Editing a minibinder against ribonuclease P protein component 2

The starting design is an 86-residue minibinder that lays two helices and their neighbouring loops across the helices and strands of its target, ribonuclease P protein component 2. All structures and binding outcomes here are computed, and none is measured.

Target sequence: MREKRRYLLFEAICDGEVGKHELQNAIWDSIYSLYGDTGASESRLWLVNYDSGIGIGVLRCAHRTVEKVRAALACIHSVDGVRTAIRVIRVSGTLKGAGARTRMKAGALKR

Starting design: QLRMELSNGGIIIIDIFREGDRLRGDMEIRDKNGNVSTKTVIADSRHFLPALQALFSPNEISPEDMAALPDAIEDFHDSVIKQLNQ

Modelled complex:
Amino acid sequence: MREKRRYLLFEAICDGEVGKHELQNAIWDSIYSLYGDTGASESRLWLVNYDSGIGIGVLRCAHRTVEKVRAALACIHSVDGVRTAIRVIRVSGTLKGAGARTRMKAGALKR
Amino acid sequence: QLRMELSNGGIIIIDIFREGDRLRGDMEIRDKNGNVSTKTVIADSRHFLPALQALFSPNEISPEDMAALPDAIEDFHDSVIKQLNQ
Repeated sequence: MREKRRYLLFEAICDGEVGKHELQNAIWDSIYSLYGDTGASESRLWLVNYDSGIGIGVLRCAHRTVEKVRAALACIHSVDGVRTAIRVIRVSGTLKGAGARTRMKAGALKR
Repeated sequence: QLRMELSNGGIIIIDIFREGDRLRGDMEIRDKNGNVSTKTVIADSRHFLPALQALFSPNEISPEDMAALPDAIEDFHDSVIKQLNQ
């Protein structure tokens, strides 16, 4: 495969319960809104995992689209009416590198 | 139809159809012992691919398959969409 991938470790800071499916739809909607169908296809998005209990997930994208994806995540302010902000913690070329520090990210989680 | 052999010896078979204004995806997983499970997704064109991808949990799919399967599904989806728009 000639295309390289990037994995974004992110935190979803939510005022209520947000499930994986709702978050996934919100991410794709933001990408479509900003970049259209072509931009969405080029981004090679895959929500690899999302743990709604701690608000931590990993999003895959094509390496050339990382900045577009970061912008799309920054545009999200609510998911299904739940106030939500997404913060990218790390960008890695490997899934292992993105996930290696999920449990020990900064102790800023307070809900 | 997408047909892909998984690292565990199982086989995944995916079909995508137009259903009115939406898309339908039928997924069948056959394990190495012949046991079959099926799942169906119906969604509008913009939410179909993520809904299809959501059928695959990283807890249920090997790391090798997670490296290859997303691209295969996306390529198959794109090819079907092109065919349907002709």

Binder residues Q53, F56, M66, P70 and I73 gather around the large aromatic side chain of target W46. On one side, P50 in the binder's first helix rests against target Q24 and W28, while binder loop residues R46 and H47 reach target N25, D29, Y32 and D37. On the other, D71, E74 and D75 in the binder's second helix form salt bridges with a basic patch made of target R5, R44 and R60. Each variant is built from and compared with the working design, meaning the best so far. Edits always refer to the binder.

1. What does R46E+M66Q+D75A do? Prediction: It ranks far lower, and the starting design stays. The edits reverse the charge facing target D37, put a polar amide where methionine touches target W46, and remove an acid paired with target R44. The variant cannot be placed reliably, and no single edit can be blamed.

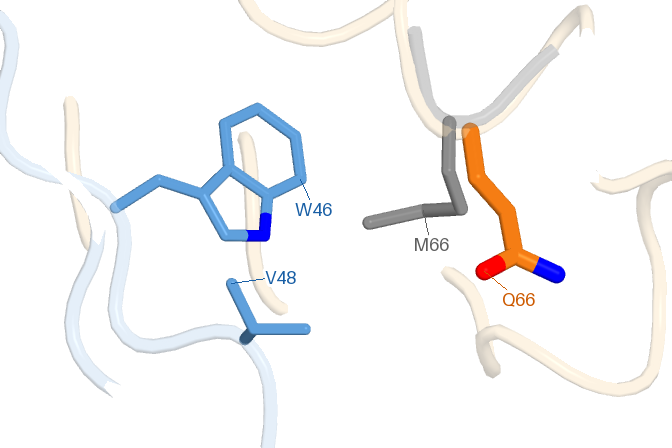
M66Q is overlaid on the earlier pose near target W46 and V48, with the old side chain gray, the new one orange and target residues blue. Dashes in these pictures mark polar contacts in a single prediction; the text goes by what most predictions agree on, which may be fewer bonds.

2. How does P70E fare? Prediction: It is expected to hurt and is dropped. Proline offers target W46 a compact, nonpolar surface from the second helix. Glutamate's position is uncertain, but partly burying a charge against that ring may be costly.

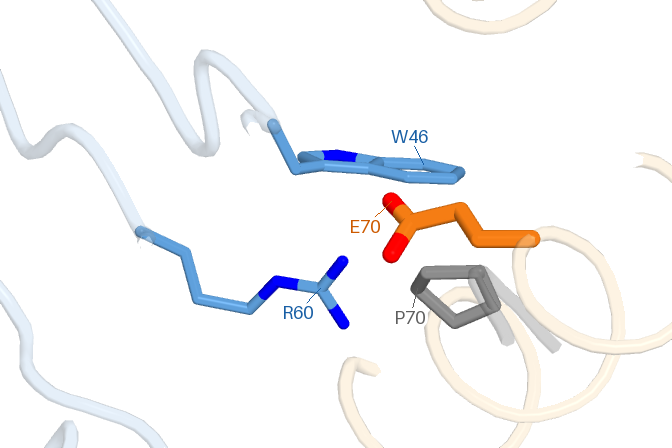
P70E is overlaid on the earlier pose beside target W46 and R60.

3. What follows from R46L+P50D+E74K? Prediction: The variant ranks far lower and is discarded, with no dependable pose. Leucine cannot pair with target D37, and aspartate brings charge to where proline meets target W28. Lysine replaces an acid bridging target R44 and R60, so repulsion is plausible, though its share of the loss is unknown.

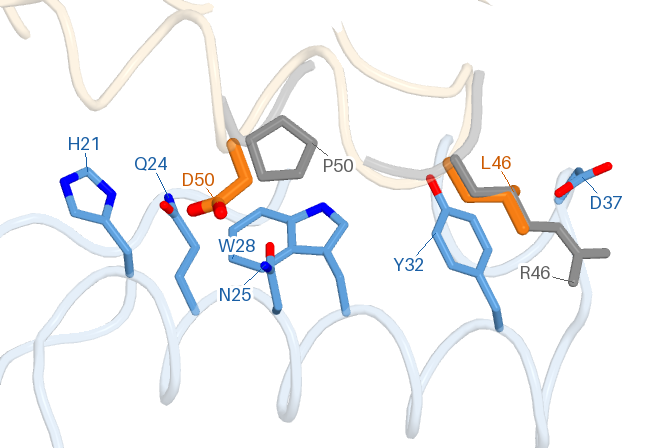
R46L and P50D are overlaid on the earlier pose near target Q24, W28, Y32 and D37.

4. What is the effect of P50R? Prediction: It is expected to help and joins the working design. Position 50 gives up its contact and backbone hydrogen bond with target Q24. Arginine instead lies along target W28 and Y32, hydrogen-bonds to target N25 and forms a salt bridge with target D29. Its long stem and charged tip seem suited to aromatic rings bordered by an acid. The binder shifts, gaining a hydrogen bond from Q53 to target Q24 while losing the links from H47 to target D29 and from D71 to target R5.

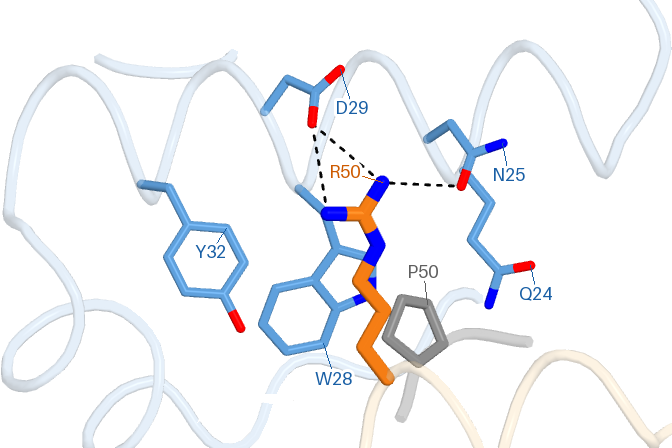
P50R is shown with target Q24, N25, W28, D29 and Y32.

5. Where does R50V+Q53I+E74Q rank? Prediction: It comes out about level, so the working design stands. In a shifted pose, valine makes the contacts with target Q24 and W28 that proline had. Isoleucine keeps touching target W46 but loses glutamine's hydrogen bonds, and binder Q74 trades salt bridges for hydrogen bonds to target S41. These new contacts, with the restored bond from binder H47 to target D29, may offset the losses.

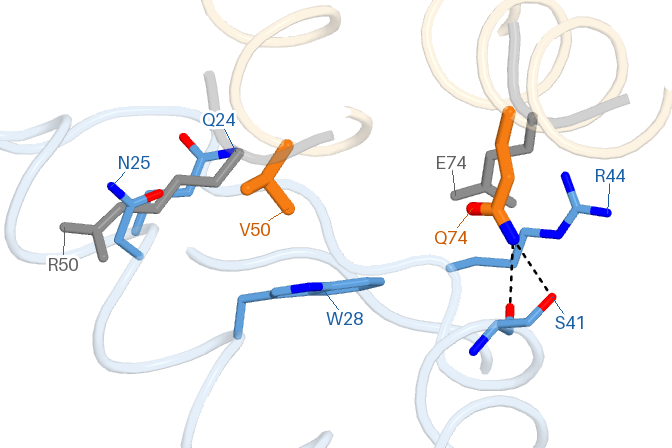
E74Q and R50V appear near target Q24, W28, S41 and R44, with the old binder overlaid on the new pose.

6. What happens with Q53Y+F56I+D78Y? Prediction: The set is expected to hurt greatly and is left behind. In the working design, Q53 hydrogen-bonds to target Q24, W28 and the backbone of target L45, F56 touches target W46, and D78 pairs with target R44. Bulky tyrosines could disrupt both polar sites, but the new contacts cannot be established.

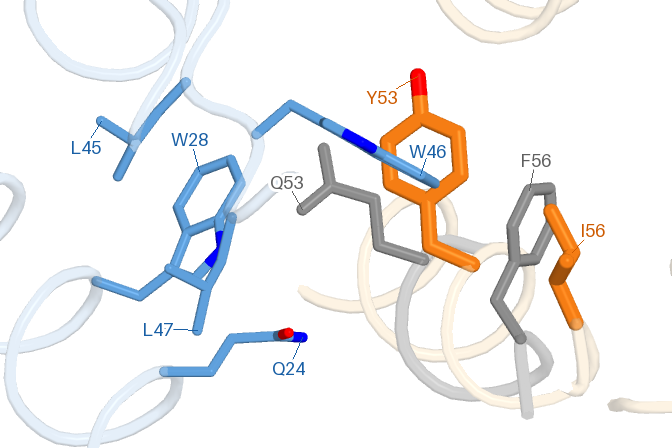
Q53Y and F56I are shown with target Q24, W28, L45, W46 and L47.

7. How does Q53F compare? Prediction: It ranks far lower and is not kept. Phenylalanine has no amide to hydrogen-bond with target Q24, W28 or L45. No trustworthy pose emerges, but a rigid ring probably fits poorly where glutamine lies between target W28 and W46.

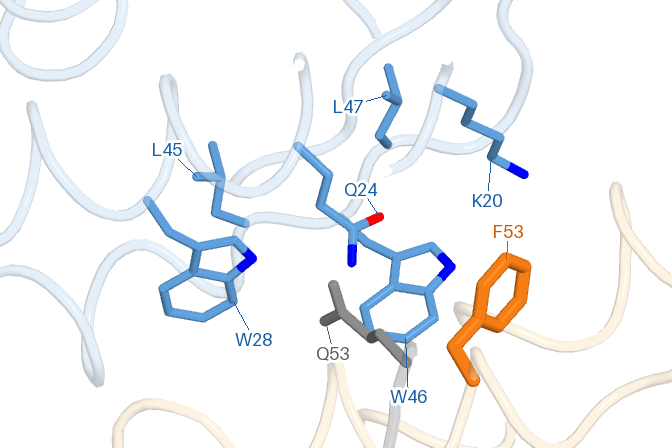
Q53F is shown among target Q24, W28, L45 and W46.

8. What does P70M do? Prediction: The design ranks far lower, so proline stays. That residue now sits against target W46 and R60. Methionine is also nonpolar, yet leaves the binder without a clear placement, suggesting that greasiness alone is insufficient and that a longer chain fits badly.

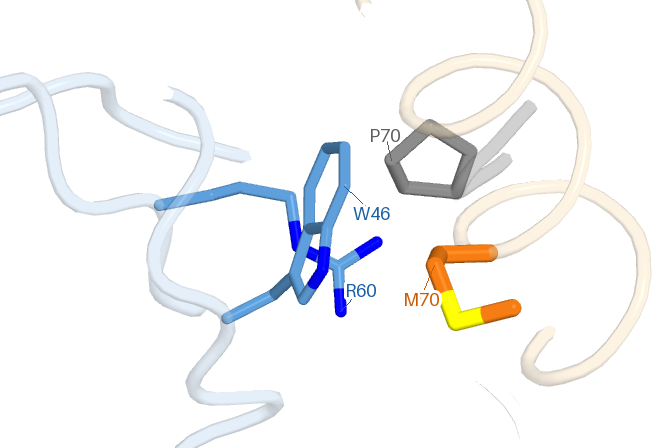
P70M is shown beside target W46 and R60.

9. What follows from R46D? Prediction: It ranks higher and is carried forward with P50R. Aspartate still touches target D37 and gains a backbone hydrogen bond to target Y32. However, a salt bridge gives way to neighbouring negative charges, and binder Q53 loses its bond to target Q24. The loop may sit better, but the contacts do not fully explain the gain.

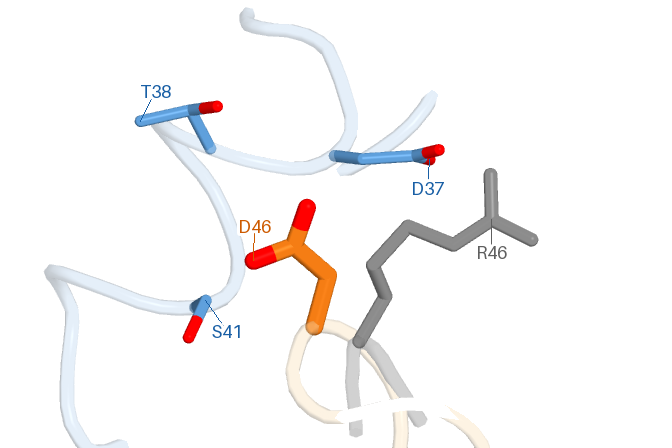
R46D is shown with target D37, T38 and S41.

10. How does P70A fare? Prediction: It is expected to hurt badly and is set aside. Alanine has less surface than proline to offer target W46 and R60, and it frees the backbone from proline's constraint. Either could matter in this working design, although the pose is too uncertain to tell.

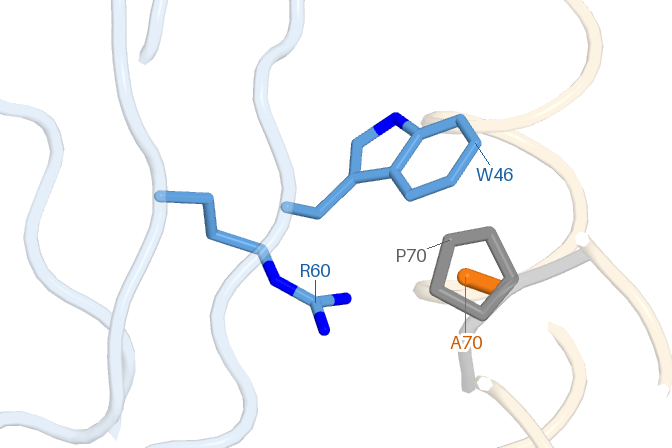
P70A is shown beside target W46 and R60.

11. What is the effect of P63A+E64D+P70A? Prediction: This variant ranks far lower and is dropped, with its placement unresolved. Beforehand, binder P63 only grazes target N49, and binder E64 has no lasting partner. P70A alone could account for the fall, and shortening these peripheral side chains does not rescue it.

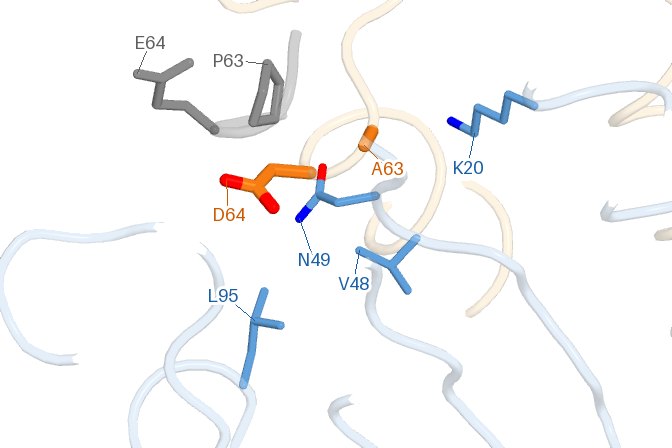
E64D and P63A are overlaid on the earlier pose near target K20, V48, N49 and L95.

12. Where does E74D rank? Prediction: Its rank is essentially unchanged, and glutamate is retained. The shorter acid keeps salt bridges to target R5 and R60 but loses the contact with target R44 and the hydrogen bond to target W46. Binder P58 newly touches target H21. The basic patch appears to tolerate either length of acid.

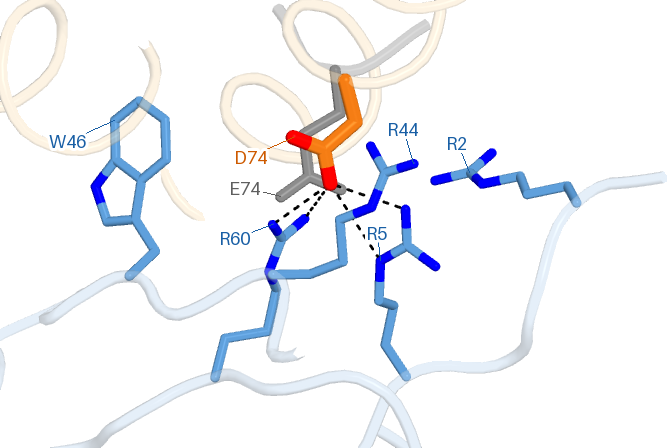
E74D is shown with target R2, R5, R44, W46 and R60.

13. What happens with P63L+D71Q+D78E? Prediction: Together they are expected to hurt, and none is kept. Leucine reaches target N49, A100 and M104. Glutamine, however, exchanges salt bridges with target R2 and R60 for a hydrogen bond to the latter, and binder position 78 loses target R44. The pose shifts, separating binder D46 from target Y32 and D37. The added packing apparently fails to repay these losses.

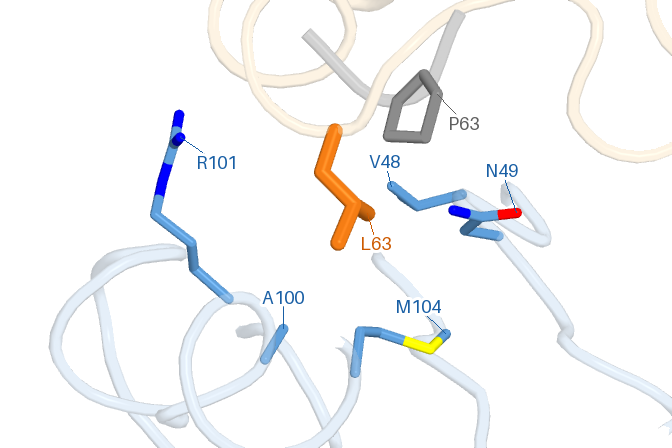
P63L is shown with target V48, N49, A100, R101 and M104.

14. How does P70F compare? Prediction: It ranks far below the working design, which is unchanged. An aromatic ring might in principle stack on target W46 or R60, but no reliable arrangement is found. Phenylalanine is probably too bulky for the space proline occupies.

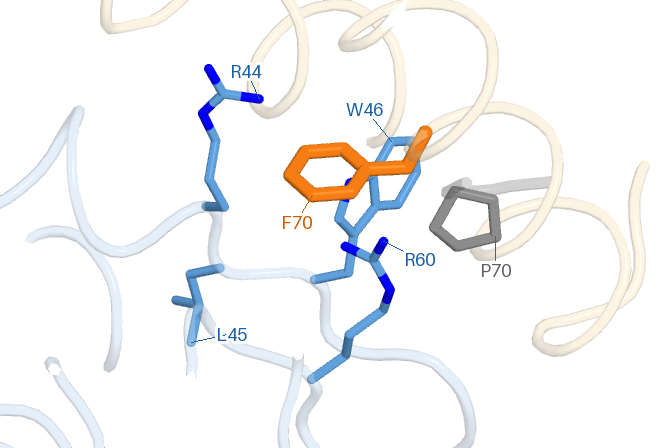
P70F is overlaid on the earlier pose near target R44, L45, W46 and R60.

15. What does Q53L do? Prediction: The edit is expected to hurt severely and is rejected. Leucine is close to glutamine in size but cannot hydrogen-bond to target W28 or the backbone of target L45, and the pose becomes uncertain. Those bonds likely matter in this arrangement. Isoleucine is tolerated in variant 5, but with other edits and a shifted pose.

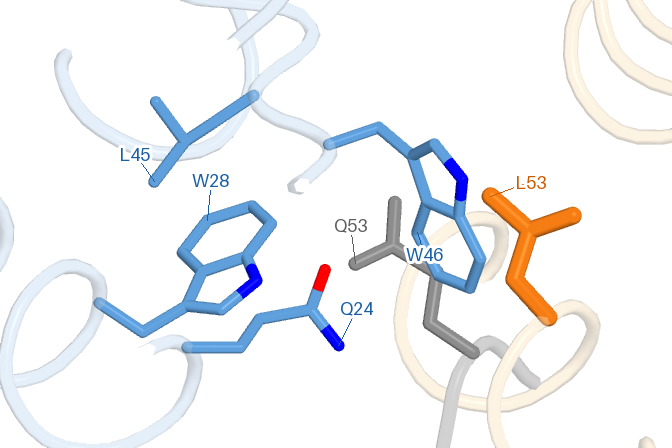
Q53L is shown among target Q24, W28, L45 and W46.

16. What follows from R50G? Prediction: Glycine ranks far lower, so arginine stays. The hydrogen bond to target N25, salt bridge to target D29 and packing against target W28 and Y32 give way to faint contact with target Q24 and W28. This surface seems to need a side chain covering it, as even proline and valine do.

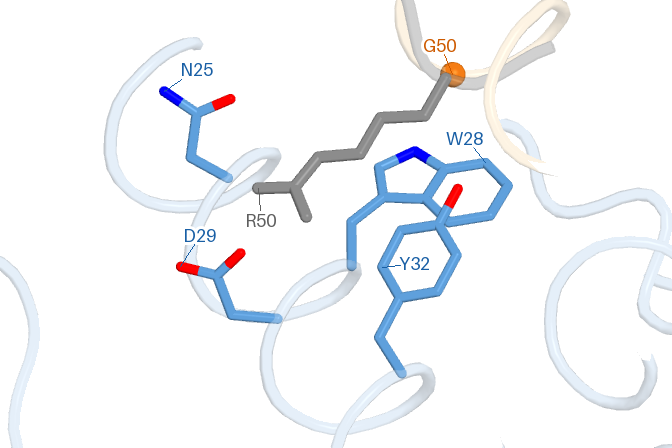
R50G is shown with target N25, W28, D29 and Y32.

17. How does P70Y fare? Prediction: It is expected to hurt greatly and is not adopted. Tyrosine keeps proline's contacts with target W46 and R60 and adds target V48. Meanwhile, binder M66 loses target W46 and V48, and binder D46 loses its backbone bond to target Y32. The ring appears to win its place by displacing a useful neighbour.

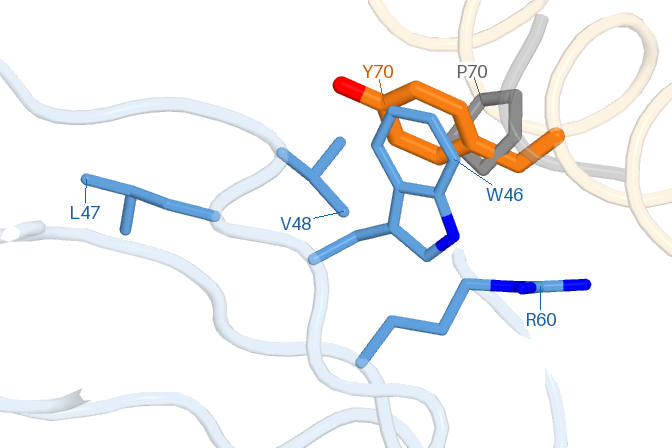
P70Y is shown with target W46, L47, V48 and R60.

18. What is the effect of N8D+A67V+P70A? Prediction: The variant ranks higher and becomes the working design. Where binder A67 only brushes target L95, valine nestles against target Y7 and V48. Binder A70 keeps target W46 but loses target R60, and binder position 8 has no steady contact before or after. Elsewhere, binder P58 meets target K20, and binder E64 touches target L95 and pairs with target R101. Since P70A alone hurts, its companions evidently change the result. Valine's packing is the likeliest reason, though no variant isolates it.

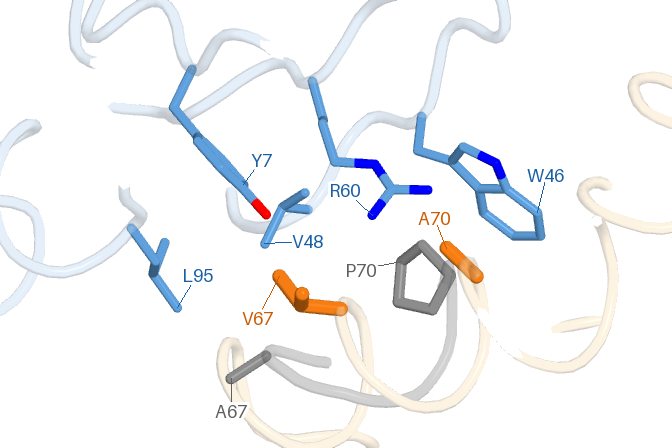
P70A and A67V are shown with target Y7, W46, V48, R60 and L95.

The best design overall carries N8D+R46D+P50R+A67V+P70A. It ranks far higher than the start, and its interface is predicted with confidence.

Final design: QLRMELSDGGIIIIDIFREGDRLRGDMEIRDKNGNVSTKTVIADSDHFLRALQALFSPNEISPEDMVALADAIEDFHDSVIKQLNQ

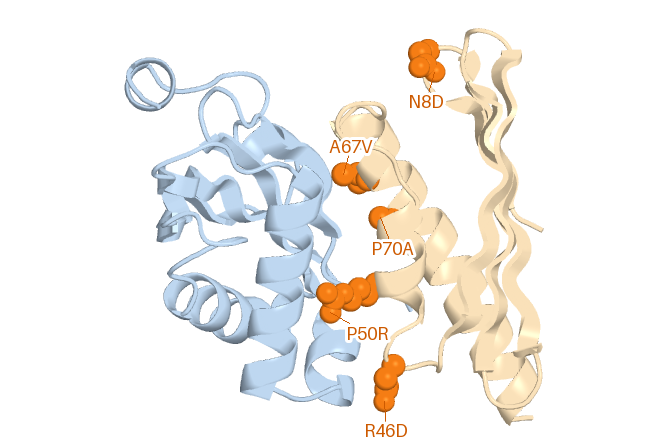
The whole final complex is shown with the target pale blue, the binder pale orange and the side chains that differ from the start as orange spheres.

The predictions favor a close-fitting nonpolar surface over target W46, V48 and Y7, supplied by binder M66, V67, A70 and I73. Binder position 70 does best when compact: proline, or alanine when accompanied by N8D+A67V. Glutamate, methionine and aromatic rings there are all expected to hurt.

Around target W28, the predictions favor arginine at binder position 50, covering the ring while reaching target D29, and glutamine at position 53, hydrogen-bonding to the target's side chains and backbone. Glycine at 50 and leucine or aromatics at 53 are best avoided. At binder position 46, aspartate outranks arginine despite nearby target D37, so charge pairing alone is an incomplete guide.

Facing target R2, R5, R44 and R60, the predictions favor keeping acids at binder positions 71, 74, 75 and 78. This evidence is less direct, because those charges are removed or reversed only alongside other edits. Position 74 accepts aspartate, and glutamine in one combination, but every other variant that gives up one of these acids ranks lower.